Mutating a nanobody against an Asgard OB-fold protein

The target was a Zn-ribbon domain-containing OB-fold protein from the Asgard group.

Target sequence: MAERKEVYLGYSTDKAITPFFQKFLEALESGKLMKSKCTKCGAEYLPPRQHCQKDMSDCDLIEFTEREAKLYSYVIVDFAPASLSSKQPYIVAIGEFPSGLRLTAHITNPMGPPTVGMPLKLAFENQDKMATYKWLV

Starting nanobody, numbered sequentially: QVQLVESGGGVVQPGRSLRLSCAASGFTFGDAWMGWYRQAPGKQRELVAYIFAGSGTTRYADSVKGRFTISRDNSKNTMYLQMNSLKPEDTAVYYCARFGSTASSQNYWGQGTQVTVSS

Structure prediction before any mutation:
């Protein structure tokens, strides 16, 4: 079973990955990030939403091209002692783009505690045929 | 109140070793993400090494990797920095730090201990 299929299976098939969300995942595999925009009021969402939160109208998928953000907020996730877990600590961080849209991703290998307002750069990676994104600091 | 007290600094010749200690109180030591910073004259404070609480994962600045070792002893509420093969470039005031775990948490530093490496 291919790694891309395992990513899709992380979303239960009975809670189906819609054609809308599948387009988002396919874009991510090609190193593109999509936002959504309400066809009625123009509200934008990142990650994309199929329906507008304000008026329930359909949203269009539009490429989101901003890659430089500022750290808005974070939390450190640590684990049990290494003898009990192989997992490495990471930082879950919310970055805010100039557009005002926000995105949550991990910061990997920080050189210390991050500071709110510090620059973040969005990076894409394919690891074992699983596309993802993270913050570079 | 959080207290961090560094000790073990001094004047040594290049190539020698020093061990710094940071005695901590006023918080649950075993839960704390901690590290060592240093500040040389006329320079900004820079990270030297840090150690996570639970996992014990460590990270080092490239300039000290392979020469310095950070460790902790939770039974003594003490963090250590073993500094081997010291160079004149390591001359600085060394600060113990306790890091906040969230964006709203405050970081804490001690008063520092001077390390001078000179021939």

All structures and binding outcomes described here were computed, and none was measured.

The first variant of the binder carried p.Gly54Glu in CDR2, where the glycine backbone hydrogen-bonded to target Asp78. It ranked about level with the starting design, which remained the reference, meaning the best design so far. Glu54 kept the backbone bond and also lay against Asp78, so this position seemed to have room for a side chain.

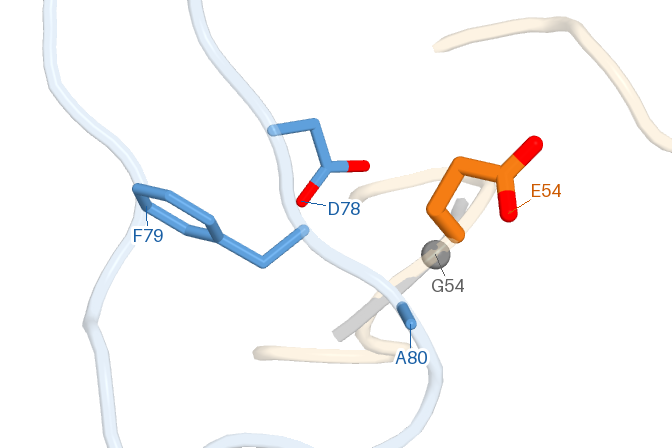
The p.Gly54Glu site, with the old residue in gray, the new one in orange, and target Asp78, Phe79 and Ala80 in blue. Dashes in these pictures mark polar contacts in a single prediction; the discussion ignores those that don't recur across predictions.

The mutation p.Phe52Ile replaced a CDR2 ring that rested on target Ile76, Asp78 and Pro89. The variant ranked far lower than the reference. It could not be placed reliably on the target, perhaps because a branched side chain, although hydrophobic, cannot cover the same surface as a flat ring.

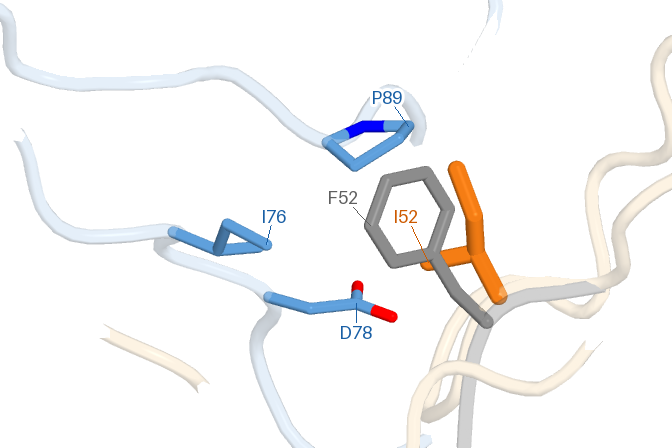
The p.Phe52Ile site with target Ile76, Asp78 and Pro89.

In CDR3, p.Ser101Gly was paired with p.Ala103Gly. Ser101 had touched target Ile76, and Ala103 target Ser73 and Tyr74, with backbone-to-backbone hydrogen bonds to Ile76 and Tyr74. The pair underperformed in silico. No dependable binding geometry emerged. Glycine can form the same backbone bonds, so added flexibility or lost side-chain packing was the likelier cost.

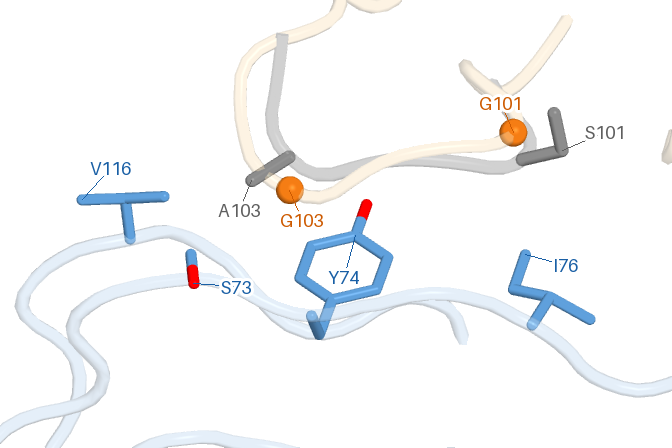
Mutations p.Ser101Gly and p.Ala103Gly with target Ser73, Tyr74, Ile76 and Val116.

The next variant combined p.Arg59Lys, at a CDR2 residue lying against target Asn109, with p.Ser101Ala, beside target Ile76. Together they were predicted to stabilize the complex, and the variant became the reference. Lys59 hydrogen-bonded to Asn109 and touched target Met111, while Ala101 kept the backbone bond to Ile76. Elsewhere, binder Trp33 traded its packing against target Ile76, Gly112 and Pro113 for a hydrogen bond to Asp78. The new polar contacts may have helped, but neither mutation was tested alone.

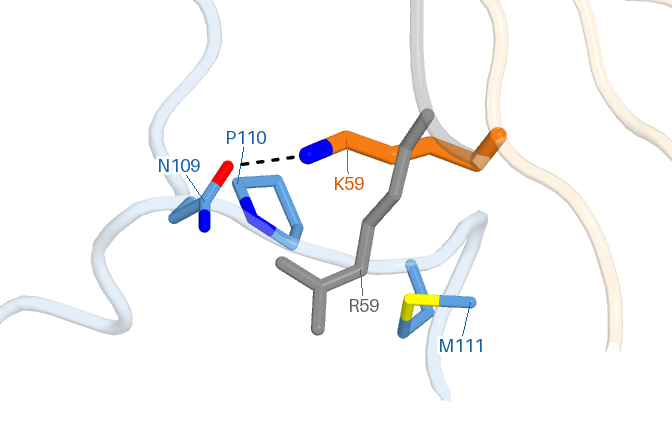
The p.Arg59Lys site with target Asn109, Pro110 and Met111.

With p.Phe52Val, the binder gave up a ring that now touched target Ile76, Asp78, Pro89 and Pro110 through Gly112. This variant underperformed badly in silico. Its placement was uncertain, and valine was probably too small to span these separate stretches of the target.

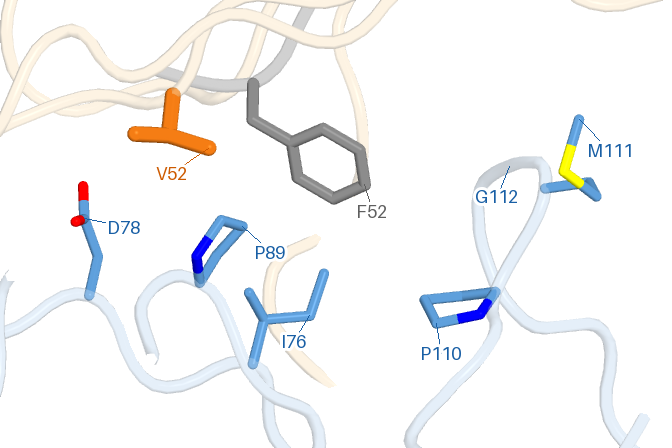
The p.Phe52Val site with target Ile76, Asp78, Pro89 and Pro110 through Gly112.

The mutation p.Ser55Ile altered a CDR2 serine that hydrogen-bonded to target Asp78 through both backbone and side chain. It was predicted to destabilize the complex severely. No trustworthy arrangement was found. Isoleucine has no hydroxyl to offer the carboxylate, and its bulk may also have crowded the target loop.

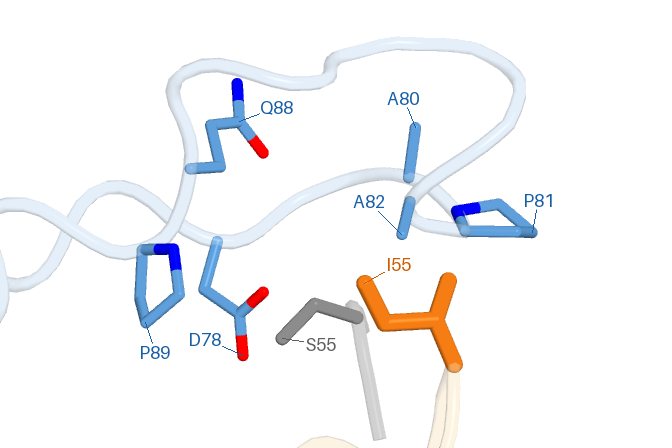
The p.Ser55Ile variant overlaid on the reference complex, near target Asp78, Ala80, Gln88 and Pro89.

Next, p.Phe52Gln changed the ring spanning target Ile76, Pro89 and Pro110, while p.Thr102Ile changed a CDR3 residue resting on target Val75. The variant ranked far lower. The nanobody was modelled in a different orientation, with Gln52 only grazing Ile76 and Ile102 against target Thr108. Loss of the ring was a plausible cause, given the earlier single mutations at position 52.

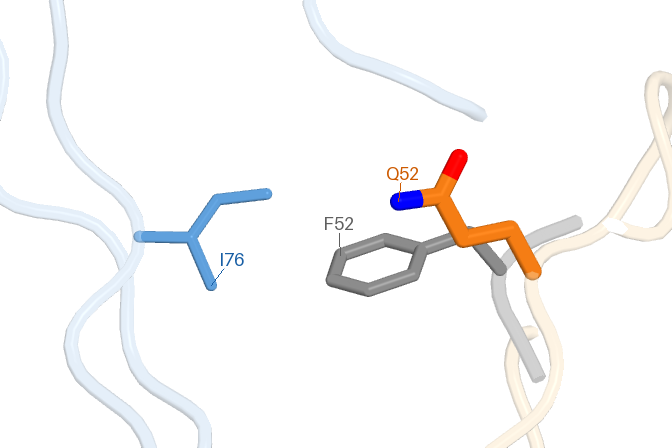
The p.Phe52Gln site with target Ile76, the reference binder overlaid on the variant complex.

Another variant joined p.Ser55Phe to p.Phe99Asn, replacing the hydroxyl bonded to target Asp78 and a CDR3 ring lying on target Pro113. In silico it underperformed by a wide margin. The complex was too uncertain for its contacts to be read. Either a bulky residue at 55 or a small polar one at 99 could have been responsible.

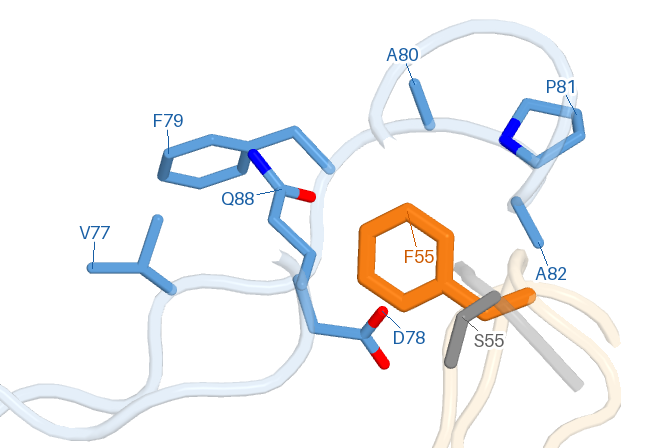
The p.Ser55Phe site overlaid on the reference complex, with target Val77 through Ala82 and Gln88.

The mutation p.Tyr50Phe removed the hydroxyl from a CDR2 ring that sat against target Gly112 and Pro113. This variant ranked higher and became the reference. Phe50 kept both contacts, binder Trp33 regained target Ile76, and binder Lys59 lost its hydrogen bond to target Asn109. Tyr50 had bonded to the backbone of target Pro110 in the starting design but no longer did so before this mutation. Removing an unpartnered hydroxyl from a largely nonpolar patch may therefore have been favorable.

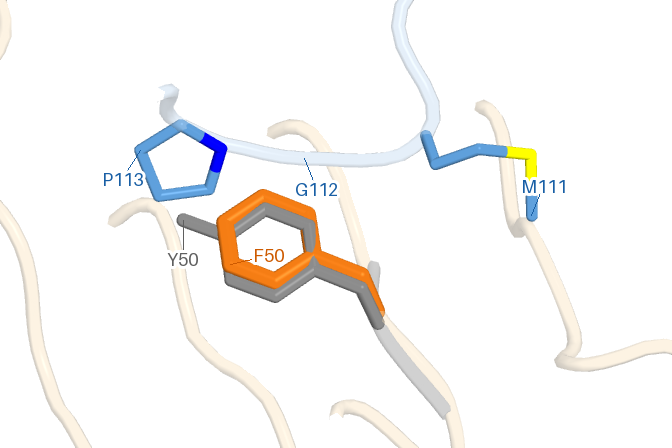
The p.Tyr50Phe site with target Met111, Gly112 and Pro113.

The pair p.Gly54Ile and p.Phe99Asp changed the glycine bonded to target Asp78 and the ring on target Pro113. Strong destabilization of the complex was predicted. No reliable binding mode emerged. Since position 54 had tolerated glutamate, suspicion fell more on placing a charge against proline, although the branched isoleucine could also have contributed.

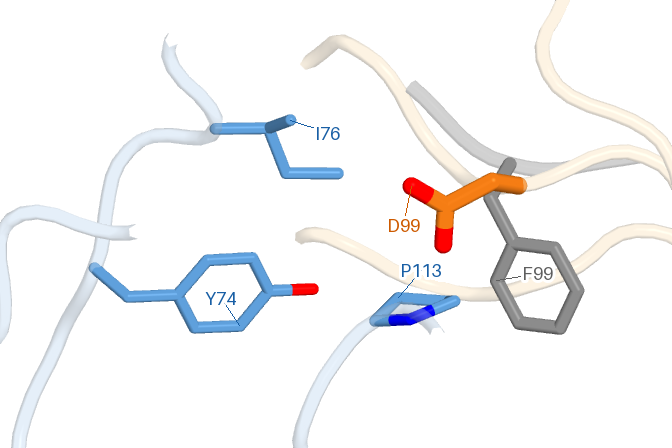
The p.Phe99Asp site overlaid on the reference complex, with target Tyr74, Ile76 and Pro113.

In CDR1, p.Phe29Gly replaced a residue without lasting target contact. It came with p.Ala103Arg, at the alanine beside target Ser73 and Tyr74. The variant ranked lower. Arg103 reached target Val116 and hydrogen-bonded to the backbone of target Tyr72, but lost the backbone pairing with Tyr74. Binder Trp33 moved from target Asp78 toward Gly112 and Pro113, and framework Leu47 left target Met111. These losses may have outweighed the arginine's longer reach.

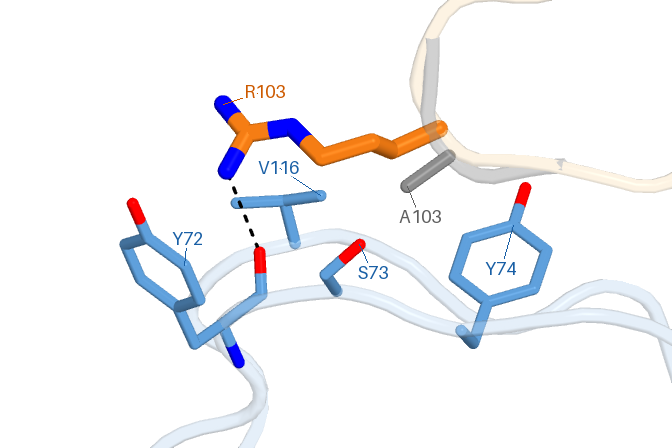
The p.Ala103Arg site with target Tyr72, Ser73, Tyr74 and Val116.

On its own, p.Phe99Leu exchanged the ring on target Pro113 for an aliphatic side chain. The variant heavily underperformed in silico. Leu99 still touched Pro113 and little changed elsewhere, so the contacts did not explain the size of the drop. Aromatic rings stack well on proline, an interaction that leucine may have failed to replace.

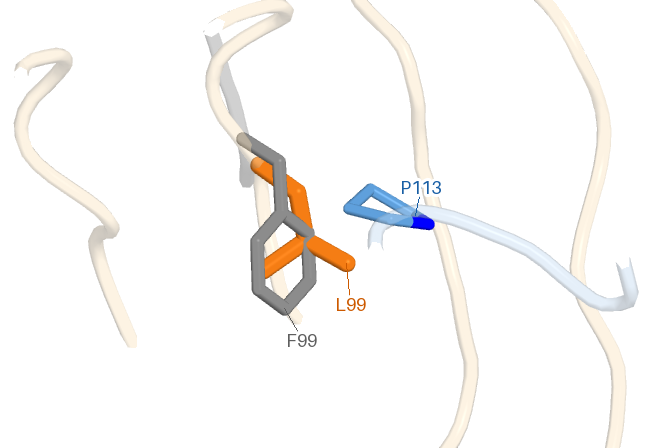
The p.Phe99Leu site with target Pro113.

Within CDR2, p.Ser55Arg accompanied p.Thr57Phe. Ser55 had hydrogen-bonded to target Asp78 and the Phe79 backbone, while Thr57 had leaned on target Pro89. This combination ranked far lower. It could not be positioned with confidence, possibly because the larger side chains kept CDR2 from approaching closely enough to bond to Asp78.

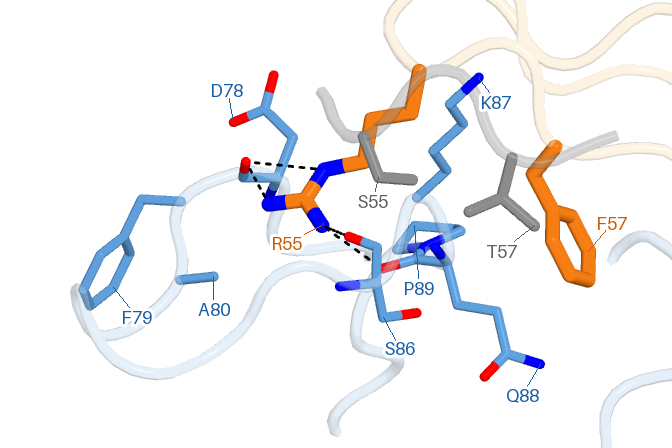
Mutations p.Ser55Arg and p.Thr57Phe with target Asp78 through Ala80 and Ser86 through Pro89.

The mutation p.Phe29Gly, at the residue lacking steady contact, was then paired with p.Thr57Ser, beside target Pro89. The pair was predicted to destabilize the complex. Ser57 still touched Pro89, but binder Trp33 again left target Asp78, and binder Leu47 again left target Met111. These shifts in both p.Phe29Gly variants suggested that Phe29 supported the binder's loop structure, though it was never mutated alone.

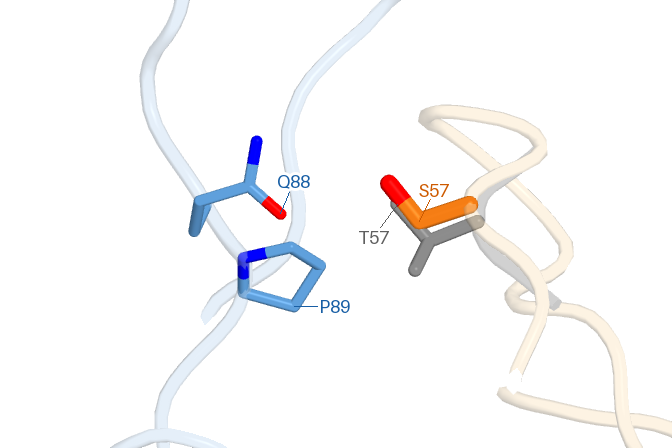
The p.Thr57Ser site with target Gln88 and Pro89.

The next variant carried p.Trp33Asn and p.Gly54Lys. In CDR1, Trp33 had touched target Ile76 and hydrogen-bonded to Asp78, which also bonded to the backbone of binder Gly54. The variant outperformed the reference in silico and replaced it. Asn33 only brushed Ile76 and Asp78, whereas Lys54 kept the backbone bond and lay along target Asp78 and Phe79. A positive charge near the aspartate may have helped where glutamate had not, but removing the bulky tryptophan could also have mattered.

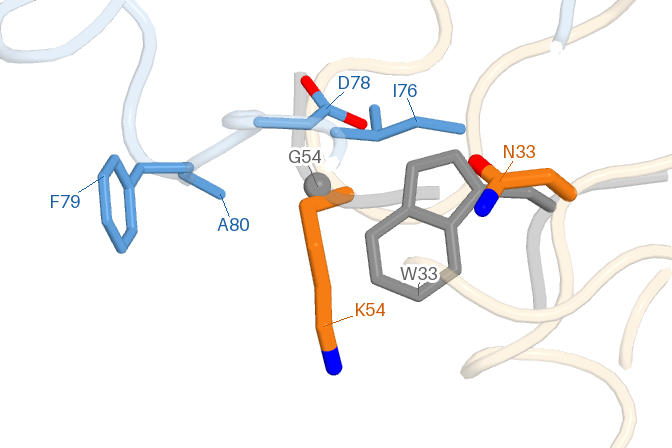
Mutations p.Trp33Asn and p.Gly54Lys with target Ile76, Asp78, Phe79 and Ala80.

The reversion p.Lys59Arg changed a lysine that now touched only target Met111. The ranking was essentially unchanged, and the reference kept lysine. Arg59 retained that contact and added hydrogen bonds to target Gln88 and the Pro110 backbone, which perhaps merely replaced bonds to water. This hinted that p.Ser101Ala had driven the earlier joint gain, although the surrounding sequence had since changed.

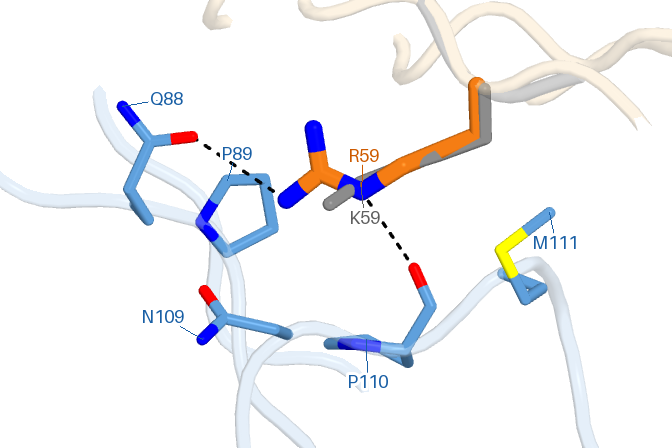
The p.Lys59Arg site with target Gln88, Pro89 and Asn109 through Met111.

The best design carried p.Trp33Asn, p.Tyr50Phe, p.Gly54Lys, p.Arg59Lys and p.Ser101Ala. It ranked far higher than the starting nanobody, and its interface was predicted with confidence.

Final sequence: QVQLVESGGGVVQPGRSLRLSCAASGFTFGDANMGWYRQAPGKQRELVAFIFAKSGTTKYADSVKGRFTISRDNSKNTMYLQMNSLKPEDTAVYYCARFGATASSQNYWGQGTQVTVSS

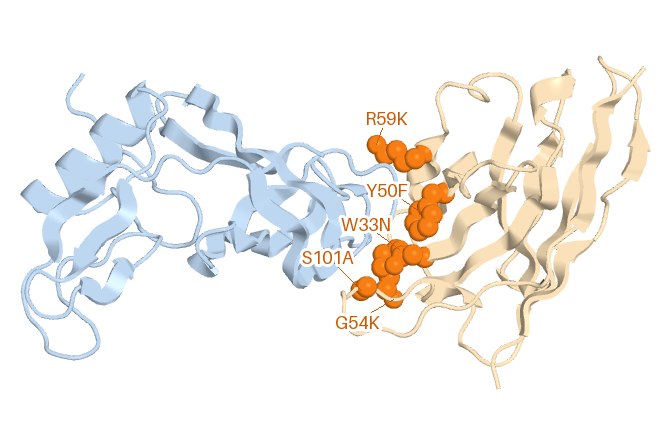
The final complex, with the target in pale blue, the binder in pale orange and the mutated side chains as orange spheres.

Overall, the predictions favored aromatic binder residues on the target's proline-rich surface: Phe52 across Ile76, Pro89 and Pro110, and Phe50 and Phe99 against Pro113. Around target Asp78 they favored backbone hydrogen bonds from binder positions 53 to 55, with a small hydroxyl-bearing serine at 55, and Lys54 together with Asn33. Along the target strand from Ser73 to Ile76, they favored backbone pairing by alanines at binder positions 101 and 103. Binder Thr57 on target Pro89, and Leu47 with either lysine or arginine at 59 on target Met111, rounded out the interface. They disfavored nonaromatic residues at 52 or 99, bulky residues at 55, paired glycines at 101 and 103, and, less certainly, removal of binder Phe29.